A glycine, with no side chain to cover its backbone, sat in a loop beside charged and polar helical residues at this site on a bacterial DUF7508 domain-containing protein. The binder was a nanobody of 118 residues. Every structure and binding outcome here was computed, and none was measured in an experiment.

Target sequence: MGKMSKKLRATDSNVEKVPNTSGVYILNRGDKSKYVGSAGAGNLQNRIEQQLDEKRGITSFQYRKTGSEKEARALEKKYRDRINPEQKRI

Starting nanobody: EVQLVESGGGLVQPGGSLRLSCAASDYTGKIYNMGWYRQAPGKGREFVAAISRYGSTSYADSVKGRFTISRDNSKNTVYLQMNSLRAEDTAVYYCAAFVYGSSGYEYWGQGTQVTVSS

Predicted structure:
Amino acid sequence: MGKMSKKLRATDSNVEKVPNTSGVYILNRGDKSKYVGSAGAGNLQNRIEQQLDEKRGITSFQYRKTGSEKEARALEKKYRDRINPEQKRI
Amino acid sequence: EVQLVESGGGLVQPGGSLRLSCAASDYTGKIYNMGWYRQAPGKGREFVAAISRYGSTSYADSVKGRFTISRDNSKNTVYLQMNSLRAEDTAVYYCAAFVYGSSGYEYWGQGTQVTVSS
């Protein structure tokens, strides 16, 4: 299914290039990965856009498209476990 | 509260065509994405097609090449042109929208029945 993208600056131009499929994403503040999330089919692009609108100080993002929402959720868990992001889920 | 109204469903023979429409109204925020999902009896709701506010489209593998989603930005209306319809396309088709300021809320229409039968 490919691999996680390089860090892309959090700009409208870069969001527009994200495929609108299912997938997993990472949001970064500077050089620290803060949030990991996933999206079902047809929602990867809009979920990233929504997150950038709602969260302050996100400087870049990464994504990896997947063939299904189930695969995206599984990858979300793996990246969250590996990255151990500092944000609270509460 | 966002209201989504679907239309265009009906009964059609195999190989035929239908055009579904979905109009969004009563919204106060940015609509990130609109799309179509379907649910056949006894099955879960499955993704069909979506179009972002940038015009980027996505399709389920089962409908690629047969269905085309489009959007009229001035009306916040999406269309699903369904060609070469097959019996397995029979389902209730739901319009969906994702709206800014709703914390990622999905809004769904009431659904429109599409039946492909001889």
């Amino acid at each position: 299914m490919g691999k996680m993208s390089k860090k892309l600056r959090a700009t409208d131009s870069n969001v527009e290039k994200v495929p609108n499929t299912s997938g997993v994403y990472i949001l970064n503040r500077g050089d620290k990965s803060k949030y990991v999330g996933s999206a079902g089919a047809g929602n990867l692009q809009n979920r990233i856009e929504q997150q950038l609108d709602e969260k302050r100080g996100i400087t870049s993002f990464q994504y990896r498209k997947t063939g299904s929402e189930k695969e995206a959720r599984a990858l979300e868990k793996k990246y969250r476990d590996r990255i151990n992001p500092e944000q609270k889920r509460i | 509260e966002v209201q989504l109204v679907e239309s265009g469903g009906g009964l059609v023979q195999p190989g035929g065509s239908l055009r579904l429409s979905c109009a969004a109204s009563d919204y106060t925020g940015k609509i990130y994405n609109m799309g179509w999902y379907r649910q056949a009896p006894g099955k879960g709701r499955e993704f069909v097609a979506a179009i972002s506010r940038y015009g980027s489209t996505s399709y389920a593998d089962s409908v690629k090449g047969r269905f085309t989603i489009s959007r009229d930005n001035s009306k916040n209306t999406v269309y699903l042109q369904m060609n070469s319809l097959r019996a397995e396309d029979t389902a209730v088709y739901y319009c969906a929208a994702f709206v800014y300021g709703s914390s990622g809320y999905e809004y769904w229409g009431q659904g429109t029945q599409v039946t492909v039968s001889s």

Residues are numbered sequentially along each chain, not by an antibody scheme. The starting design had no reliable predicted binding position, and each round mutated the best design so far.

## Round 1

The double mutation p.Tyr54Phe/p.Ser58Asp, both in CDR2, came out ahead in the prediction and was kept. The nanobody now had a defined pose. Phe54 lay against the target's Glu16, Gln45 and Glu49, while Asp58 met its Thr21 and Gly42 and hydrogen-bonded to the glycine's backbone. This round could not divide the credit between them.

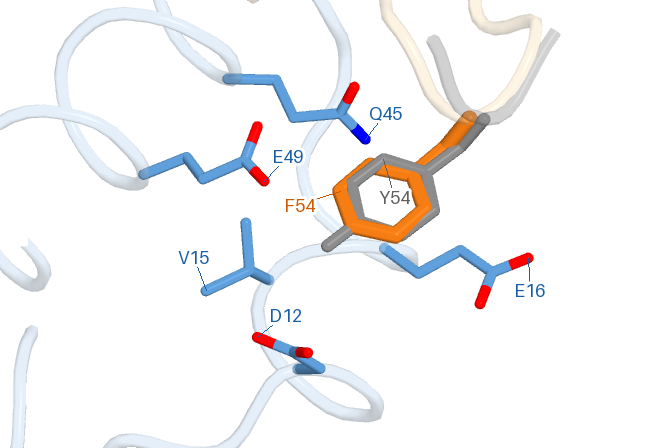
The p.Tyr54Phe mutation beside Val15, Glu16, Gln45 and Glu49, with the old side chain gray, the new one orange and target residues blue. In every panel, a dashed line is a polar contact in that particular model; the text goes by what most predictions agree on, which may be fewer bonds.

## Round 2

With p.Asp58Tyr, predicted affinity was lower. Asp58 had bonded to the backbone of the target's Gly42, whereas the tyrosine variant could not be placed reliably. A bulky ring probably suited that loop less well than a short carboxylate.

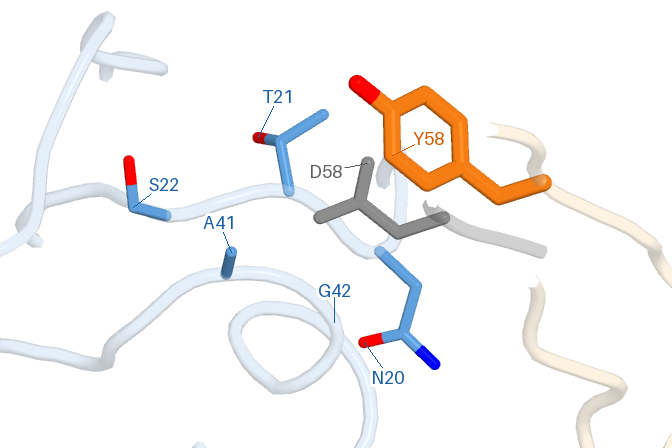
The p.Asp58Tyr mutation near target Thr21 and Gly42.

## Round 3

The CDR2 mutation p.Ser52Glu produced a large predicted loss. Ser52 had hydrogen-bonded to the target's Gln45, and with glutamate no dependable pose remained. The longer, charged side chain may not have fitted where a small hydroxyl had.

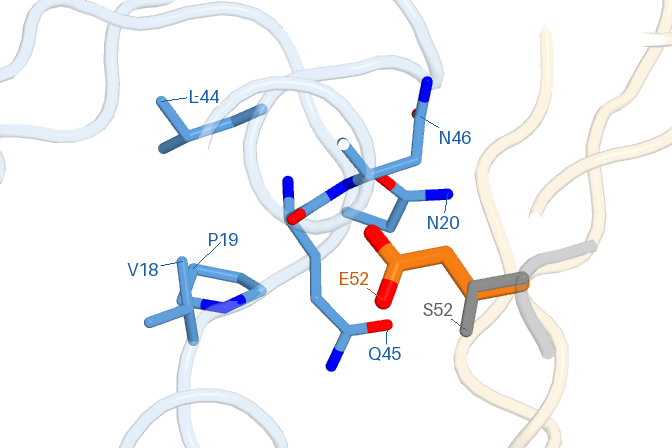
The p.Ser52Glu variant laid onto the earlier pose, near target Asn20, Gln45 and Asn46.

## Round 4

Introducing p.Asp58Lys gave a poorer predicted binder, with no settled position. Aspartate can accept a hydrogen bond from a backbone amide, as it presumably did at the target's Gly42, but lysine's charged tip can only donate.

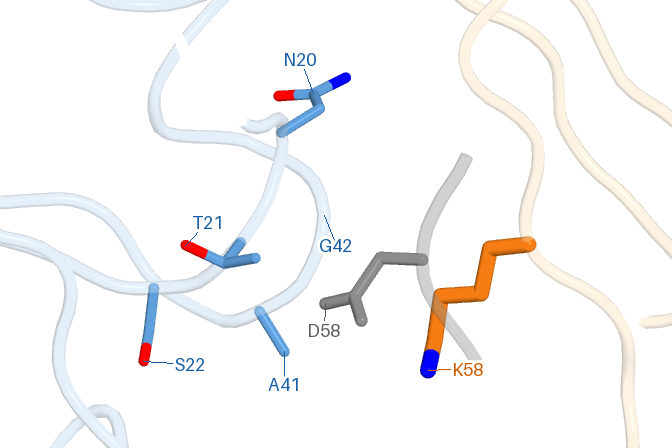
The p.Asp58Lys mutation near target Thr21 and Gly42.

## Round 5

Under p.Tyr32Phe/p.Phe98Ile, the modelled interface deteriorated sharply and the pose became uncertain. Tyr32 in CDR1 had rested on the target's Glu49, Gln50 and Asp53, hydrogen-bonding to the last. Phe98 in CDR3 had only grazed the target's Asn43 and Asn46. Removing the tyrosine hydroxyl was a plausible cause, but neither mutation was tested alone.

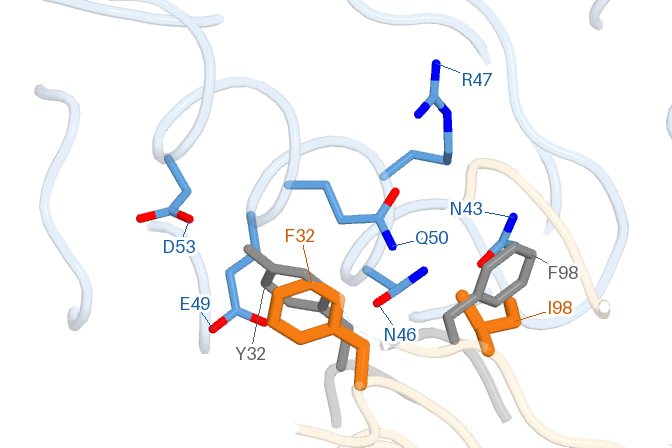
The p.Tyr32Phe/p.Phe98Ile mutations near target Asn43, Asn46, Glu49, Gln50 and Asp53.

## Round 6

The pair p.Asp58Lys/p.Phe98Asn came out far behind in the prediction. No reliable pose replaced the one in which Asp58 bonded to the target's Gly42. Lys58 alone had cost less, so Asn98 probably added to the damage, although the faint contacts of Phe98 did not explain why.

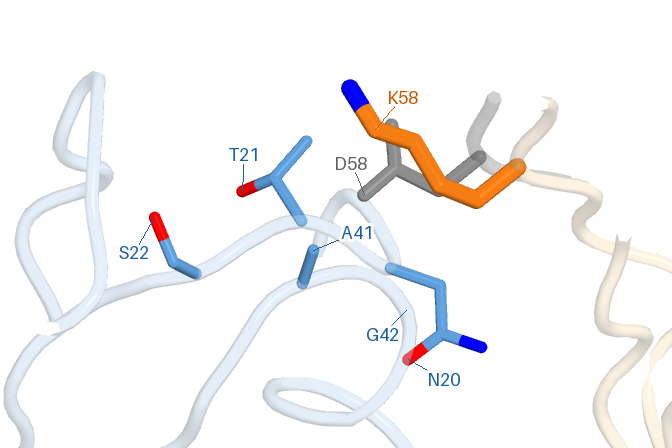
The p.Asp58Lys mutation near target Thr21 and Gly42.

## Round 7

Predicted affinity was much lower with p.Arg53Lys/p.Ser103Lys. Arg53 in CDR2 had formed a salt bridge with the target's Glu49, and Ser103 in CDR3 had brushed its Gln50. The variant had no trustworthy pose despite the added positive charge, and either lysine could have been responsible.

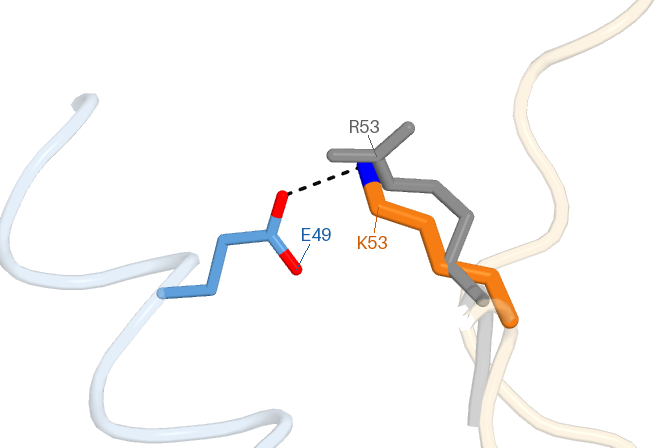
The p.Arg53Lys mutation beside target Glu49.

## Round 8

A large predicted loss followed p.Tyr32Gln, and the nanobody could no longer be positioned with confidence. Glutamine can form hydrogen bonds but lacks tyrosine's flat surface and reach. It probably could not both cover the target's Glu49 and Gln50 and bond to its Asp53.

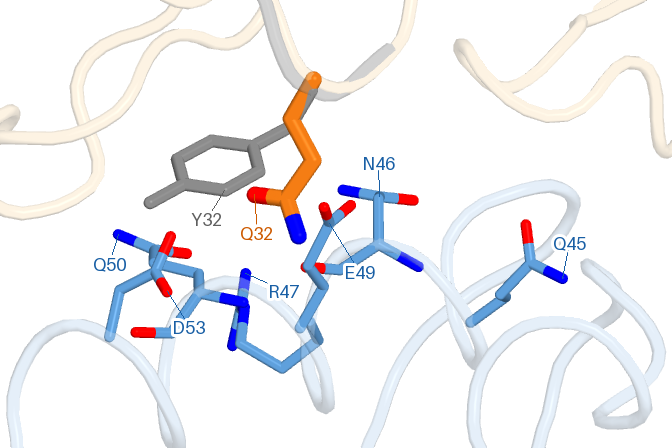
The p.Tyr32Gln variant laid onto the earlier pose, near target Glu49, Gln50 and Asp53.

## Round 9

The mutation p.Arg53Ser gave a better predicted binder and was carried forward. Arginine's salt bridge with the target's Glu49 became a serine hydrogen bond to the same residue. Elsewhere, Phe54 gained contact with the target's Val15, and Phe98 settled against its Asn46 and Arg47. The shorter side chain may have let the surfaces fit more closely, outweighing the lost charge pair.

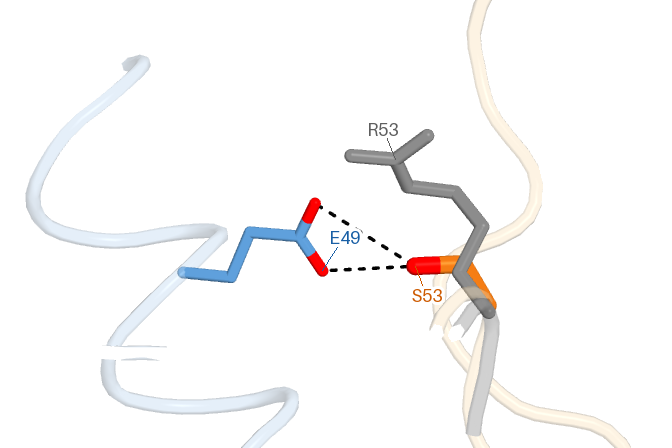
The p.Arg53Ser mutation beside target Glu49.

## Round 10

With p.Tyr32His/p.Phe54Lys, the design fell far behind in the prediction and lost its defined pose. Both mutations removed broad contacts, those of Tyr32 with the target's Glu49, Gln50 and Asp53, and those of Phe54 with its Val15, Glu16, Gln45 and Glu49. Their separate costs were unknown.

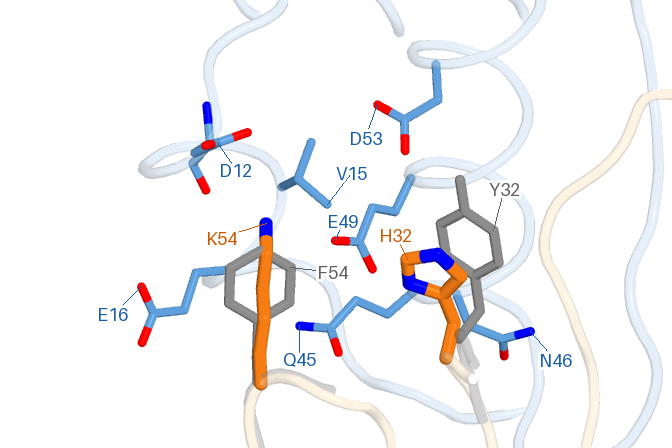
The p.Tyr32His/p.Phe54Lys variant laid onto the earlier pose, near target Val15, Glu16, Glu49 and Asp53.

## Round 11

The modelled interface deteriorated with p.Ala50Asn/p.Ser103Asp. In CDR2, Asn50 hydrogen-bonded to the backbone of the target's Gly42, where alanine had simply rested. Asp103 turned a glancing contact with the target's Arg47 into a salt bridge. However, the nanobody's Asn33 lost its bond to the target's Asn20, and framework Phe47 left the target's Ala41 and Gly42. The new bonds apparently did not repay those losses.

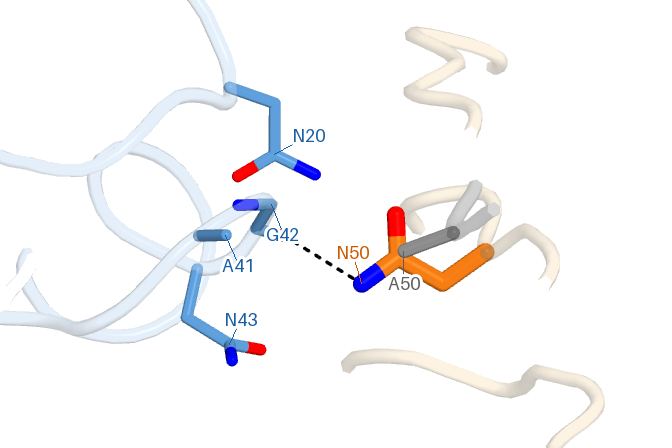
The p.Ala50Asn mutation near target Asn20, Ala41, Gly42 and Asn43.

## Round 12

In CDR3, p.Tyr100Lys brought a predicted gain and joined the best design so far. Tyrosine had lain against the target's Glu54, whereas lysine only skimmed its Asp53 and Glu54. Direct contacts did not explain the gain, though attraction to this acidic patch may have helped.

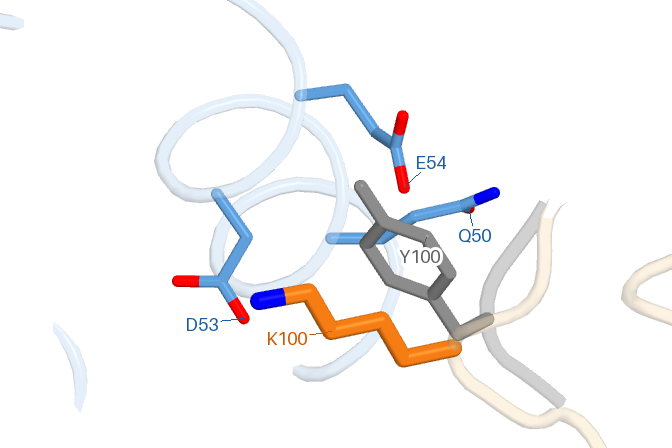
The p.Tyr100Lys mutation near target Gln50, Asp53 and Glu54.

## Round 13

The CDR2 pair p.Phe54Tyr/p.Thr57Phe made a much poorer predicted binder, without a reliable pose. Phe54 had by now reached the target's Asp12 in addition to its earlier partners, and Thr57 had lightly touched the target's Asn20. Both replacements added bulk, and this round could not separate them.

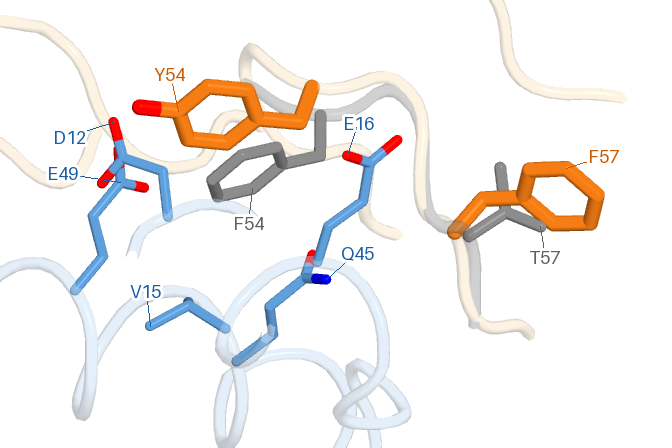
The p.Phe54Tyr/p.Thr57Phe variant laid onto the earlier pose, near target Asp12, Val15, Glu16, Gln45 and Glu49.

## Round 14

Predicted affinity dropped steeply with p.Asp58Glu. Glutamate still met the target's Asn20 and Thr21 but lost the contact and bond with Gly42. The nanobody's Ala50 also left that glycine, and its Ser56 stopped bonding to the target's Gln45. With charge unchanged, one extra methylene seemed enough to upset the fit.

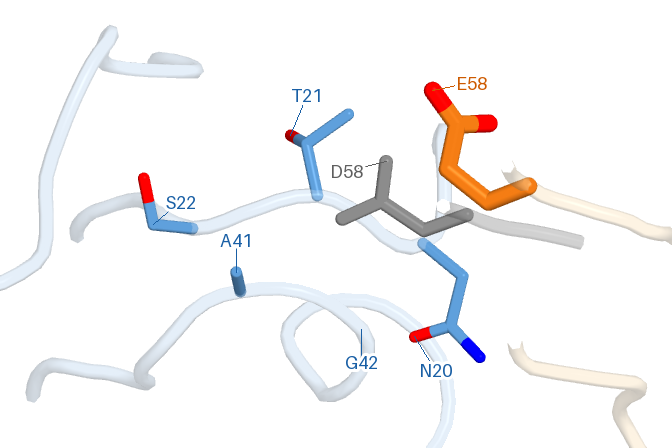
The p.Asp58Glu mutation near target Asn20, Thr21 and Gly42.

## Round 15

The mutation p.Asp58Gly led to a heavy predicted loss. Of aspartate's contacts with the target's Asn20, Thr21 and Gly42, only a faint touch on Asn20 remained. Avoiding bulk was evidently not enough, and the position appeared to need an acceptor of aspartate's length.

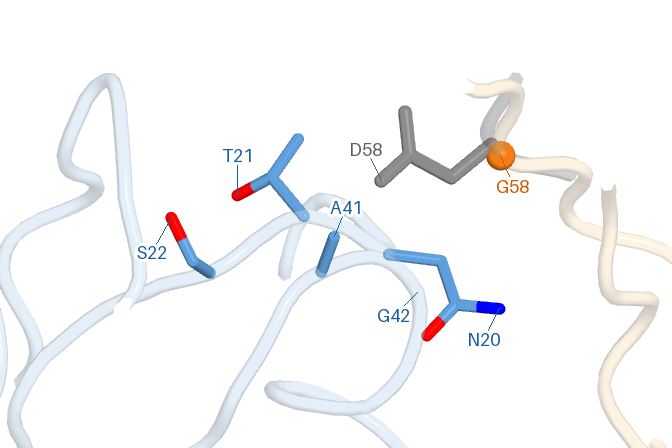
The p.Asp58Gly mutation near target Asn20, Thr21 and Gly42.

## Round 16

On its own, p.Phe54Tyr left predicted affinity about level, and Phe54 was retained. Tyrosine kept the contacts with the target's Val15, Glu16, Gln45 and Glu49, losing only Asp12. This pointed to Phe57 as the likely problem in round 13. It also suggested that Asp58 drove the gain in round 1, although the surrounding sequence had since changed.

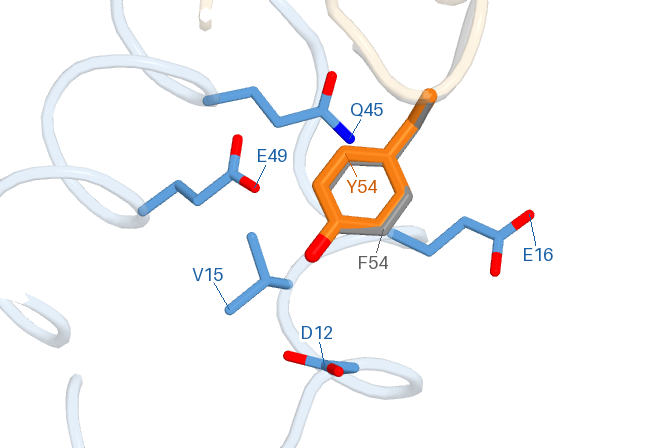
The p.Phe54Tyr mutation near target Asp12, Val15, Glu16, Gln45 and Glu49.

## Round 17

The modelled interface improved with p.Phe98Ser/p.Glu106Phe, and both CDR3 mutations were kept. Phe98 had been only grazing the target's Asn43 and Asn46, whereas serine hydrogen-bonded to Asn46. Phe106 brushed Asn43, where glutamate had made no steady contact. The nanobody also gained bonds from its Asn33 backbone to the target's Asn46 and from its Ser102 to the target's Gln50. This richer polar network may explain the gain, which could not be assigned to either mutation.

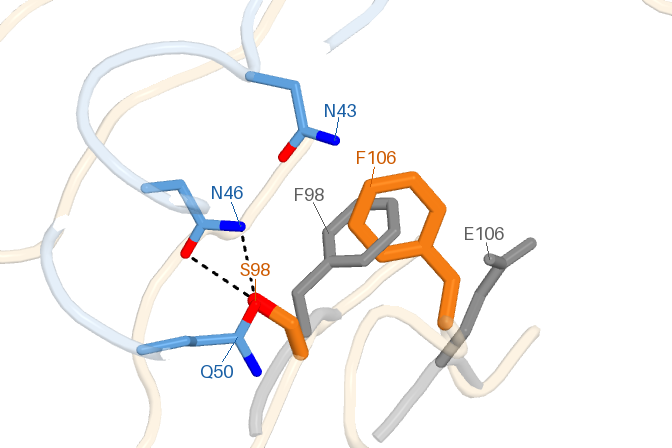
The p.Phe98Ser/p.Glu106Phe mutations near target Asn43, Asn46 and Gln50.

## Round 18

With p.Phe54Ile, the nanobody became a far poorer predicted binder. Isoleucine kept only the target's Glu16 from the patch that phenylalanine had covered, and the nanobody's Ser56 lost its bond to the target's Gln45. Since tyrosine had been tolerated, a flat ring probably mattered more than hydrophobicity alone.

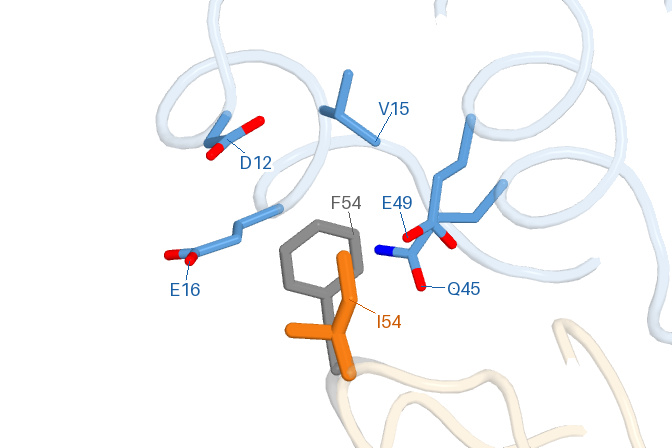
The p.Phe54Ile mutation near target Asp12, Val15, Glu16, Gln45 and Glu49.

## Round 19

The pair p.Ser52Thr/p.Gly101Ala came out well behind in the prediction, a large loss that left no dependable pose. Ser52 had bonded to the target's Gln45, and Gly101 in CDR3 had skimmed its Glu54. Each mutation added one methyl group, which might have crowded the interface or restricted a loop, but neither was isolated.

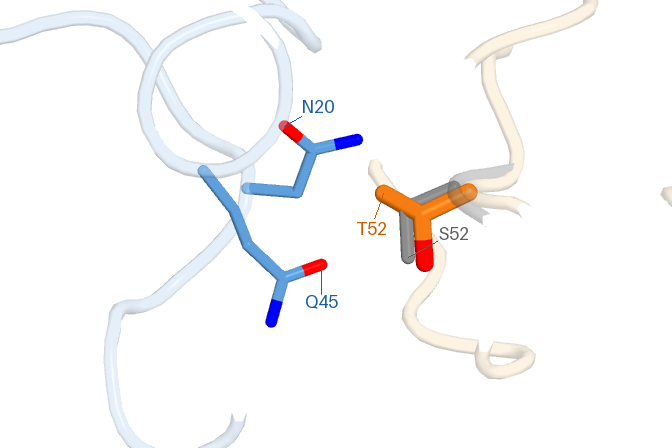
The p.Ser52Thr variant laid onto the earlier pose, near target Asn20 and Gln45.

## The resulting design

The best design overall came from round 17 and carried p.Arg53Ser/p.Tyr54Phe/p.Ser58Asp/p.Phe98Ser/p.Tyr100Lys/p.Glu106Phe. It was a far better predicted binder than the start, with a confidently modelled interface.

Final nanobody: EVQLVESGGGLVQPGGSLRLSCAASDYTGKIYNMGWYRQAPGKGREFVAAISSFGSTDYADSVKGRFTISRDNSKNTVYLQMNSLRAEDTAVYYCAASVKGSSGYFYWGQGTQVTVSS

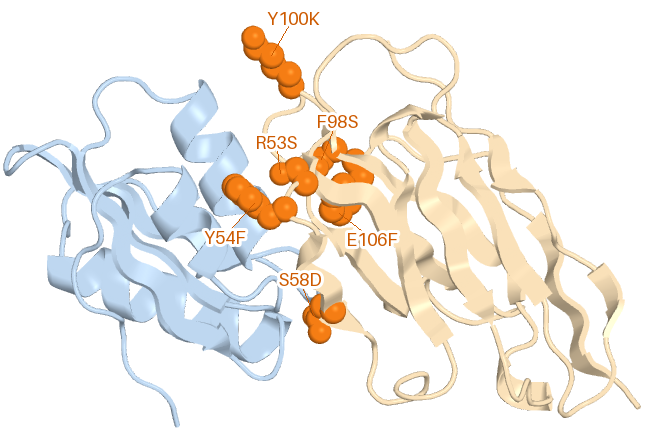
The final complex, with the target pale blue, the nanobody pale orange and side chains that differ from the start as orange spheres.

## What this target wants

The predictions favored aspartate at nanobody position 58, bonded to the backbone of the target's Gly42, with Phe47 and Ala50 resting on the same loop. They also favored two aromatic residues: phenylalanine or tyrosine at 54 across the target's Val15, Glu16, Gln45 and Glu49, and tyrosine at 32 reaching its Asp53.

Small polar side chains supplied much of the rest. The nanobody's Ser52 and Ser56 bonded to the target's Gln45, Ser53 to Glu49, Ser98 to Asn46, Ser102 to Gln50 and Ser103 to Glu54. The nanobody's Asn33 linked the target's Asn20, Gly42, Asn43 and Asn46. Lysine was favored at 100 near the acidic patch, and the untested Lys30 formed a salt bridge with the target's Glu49.

The predictions argued against changing the length or charge of Asp58, removing the ring at 32 or 54, placing glutamate at 52 and, probably, adding a ring at 57. They favored a close fit across the whole site over any individual salt bridge.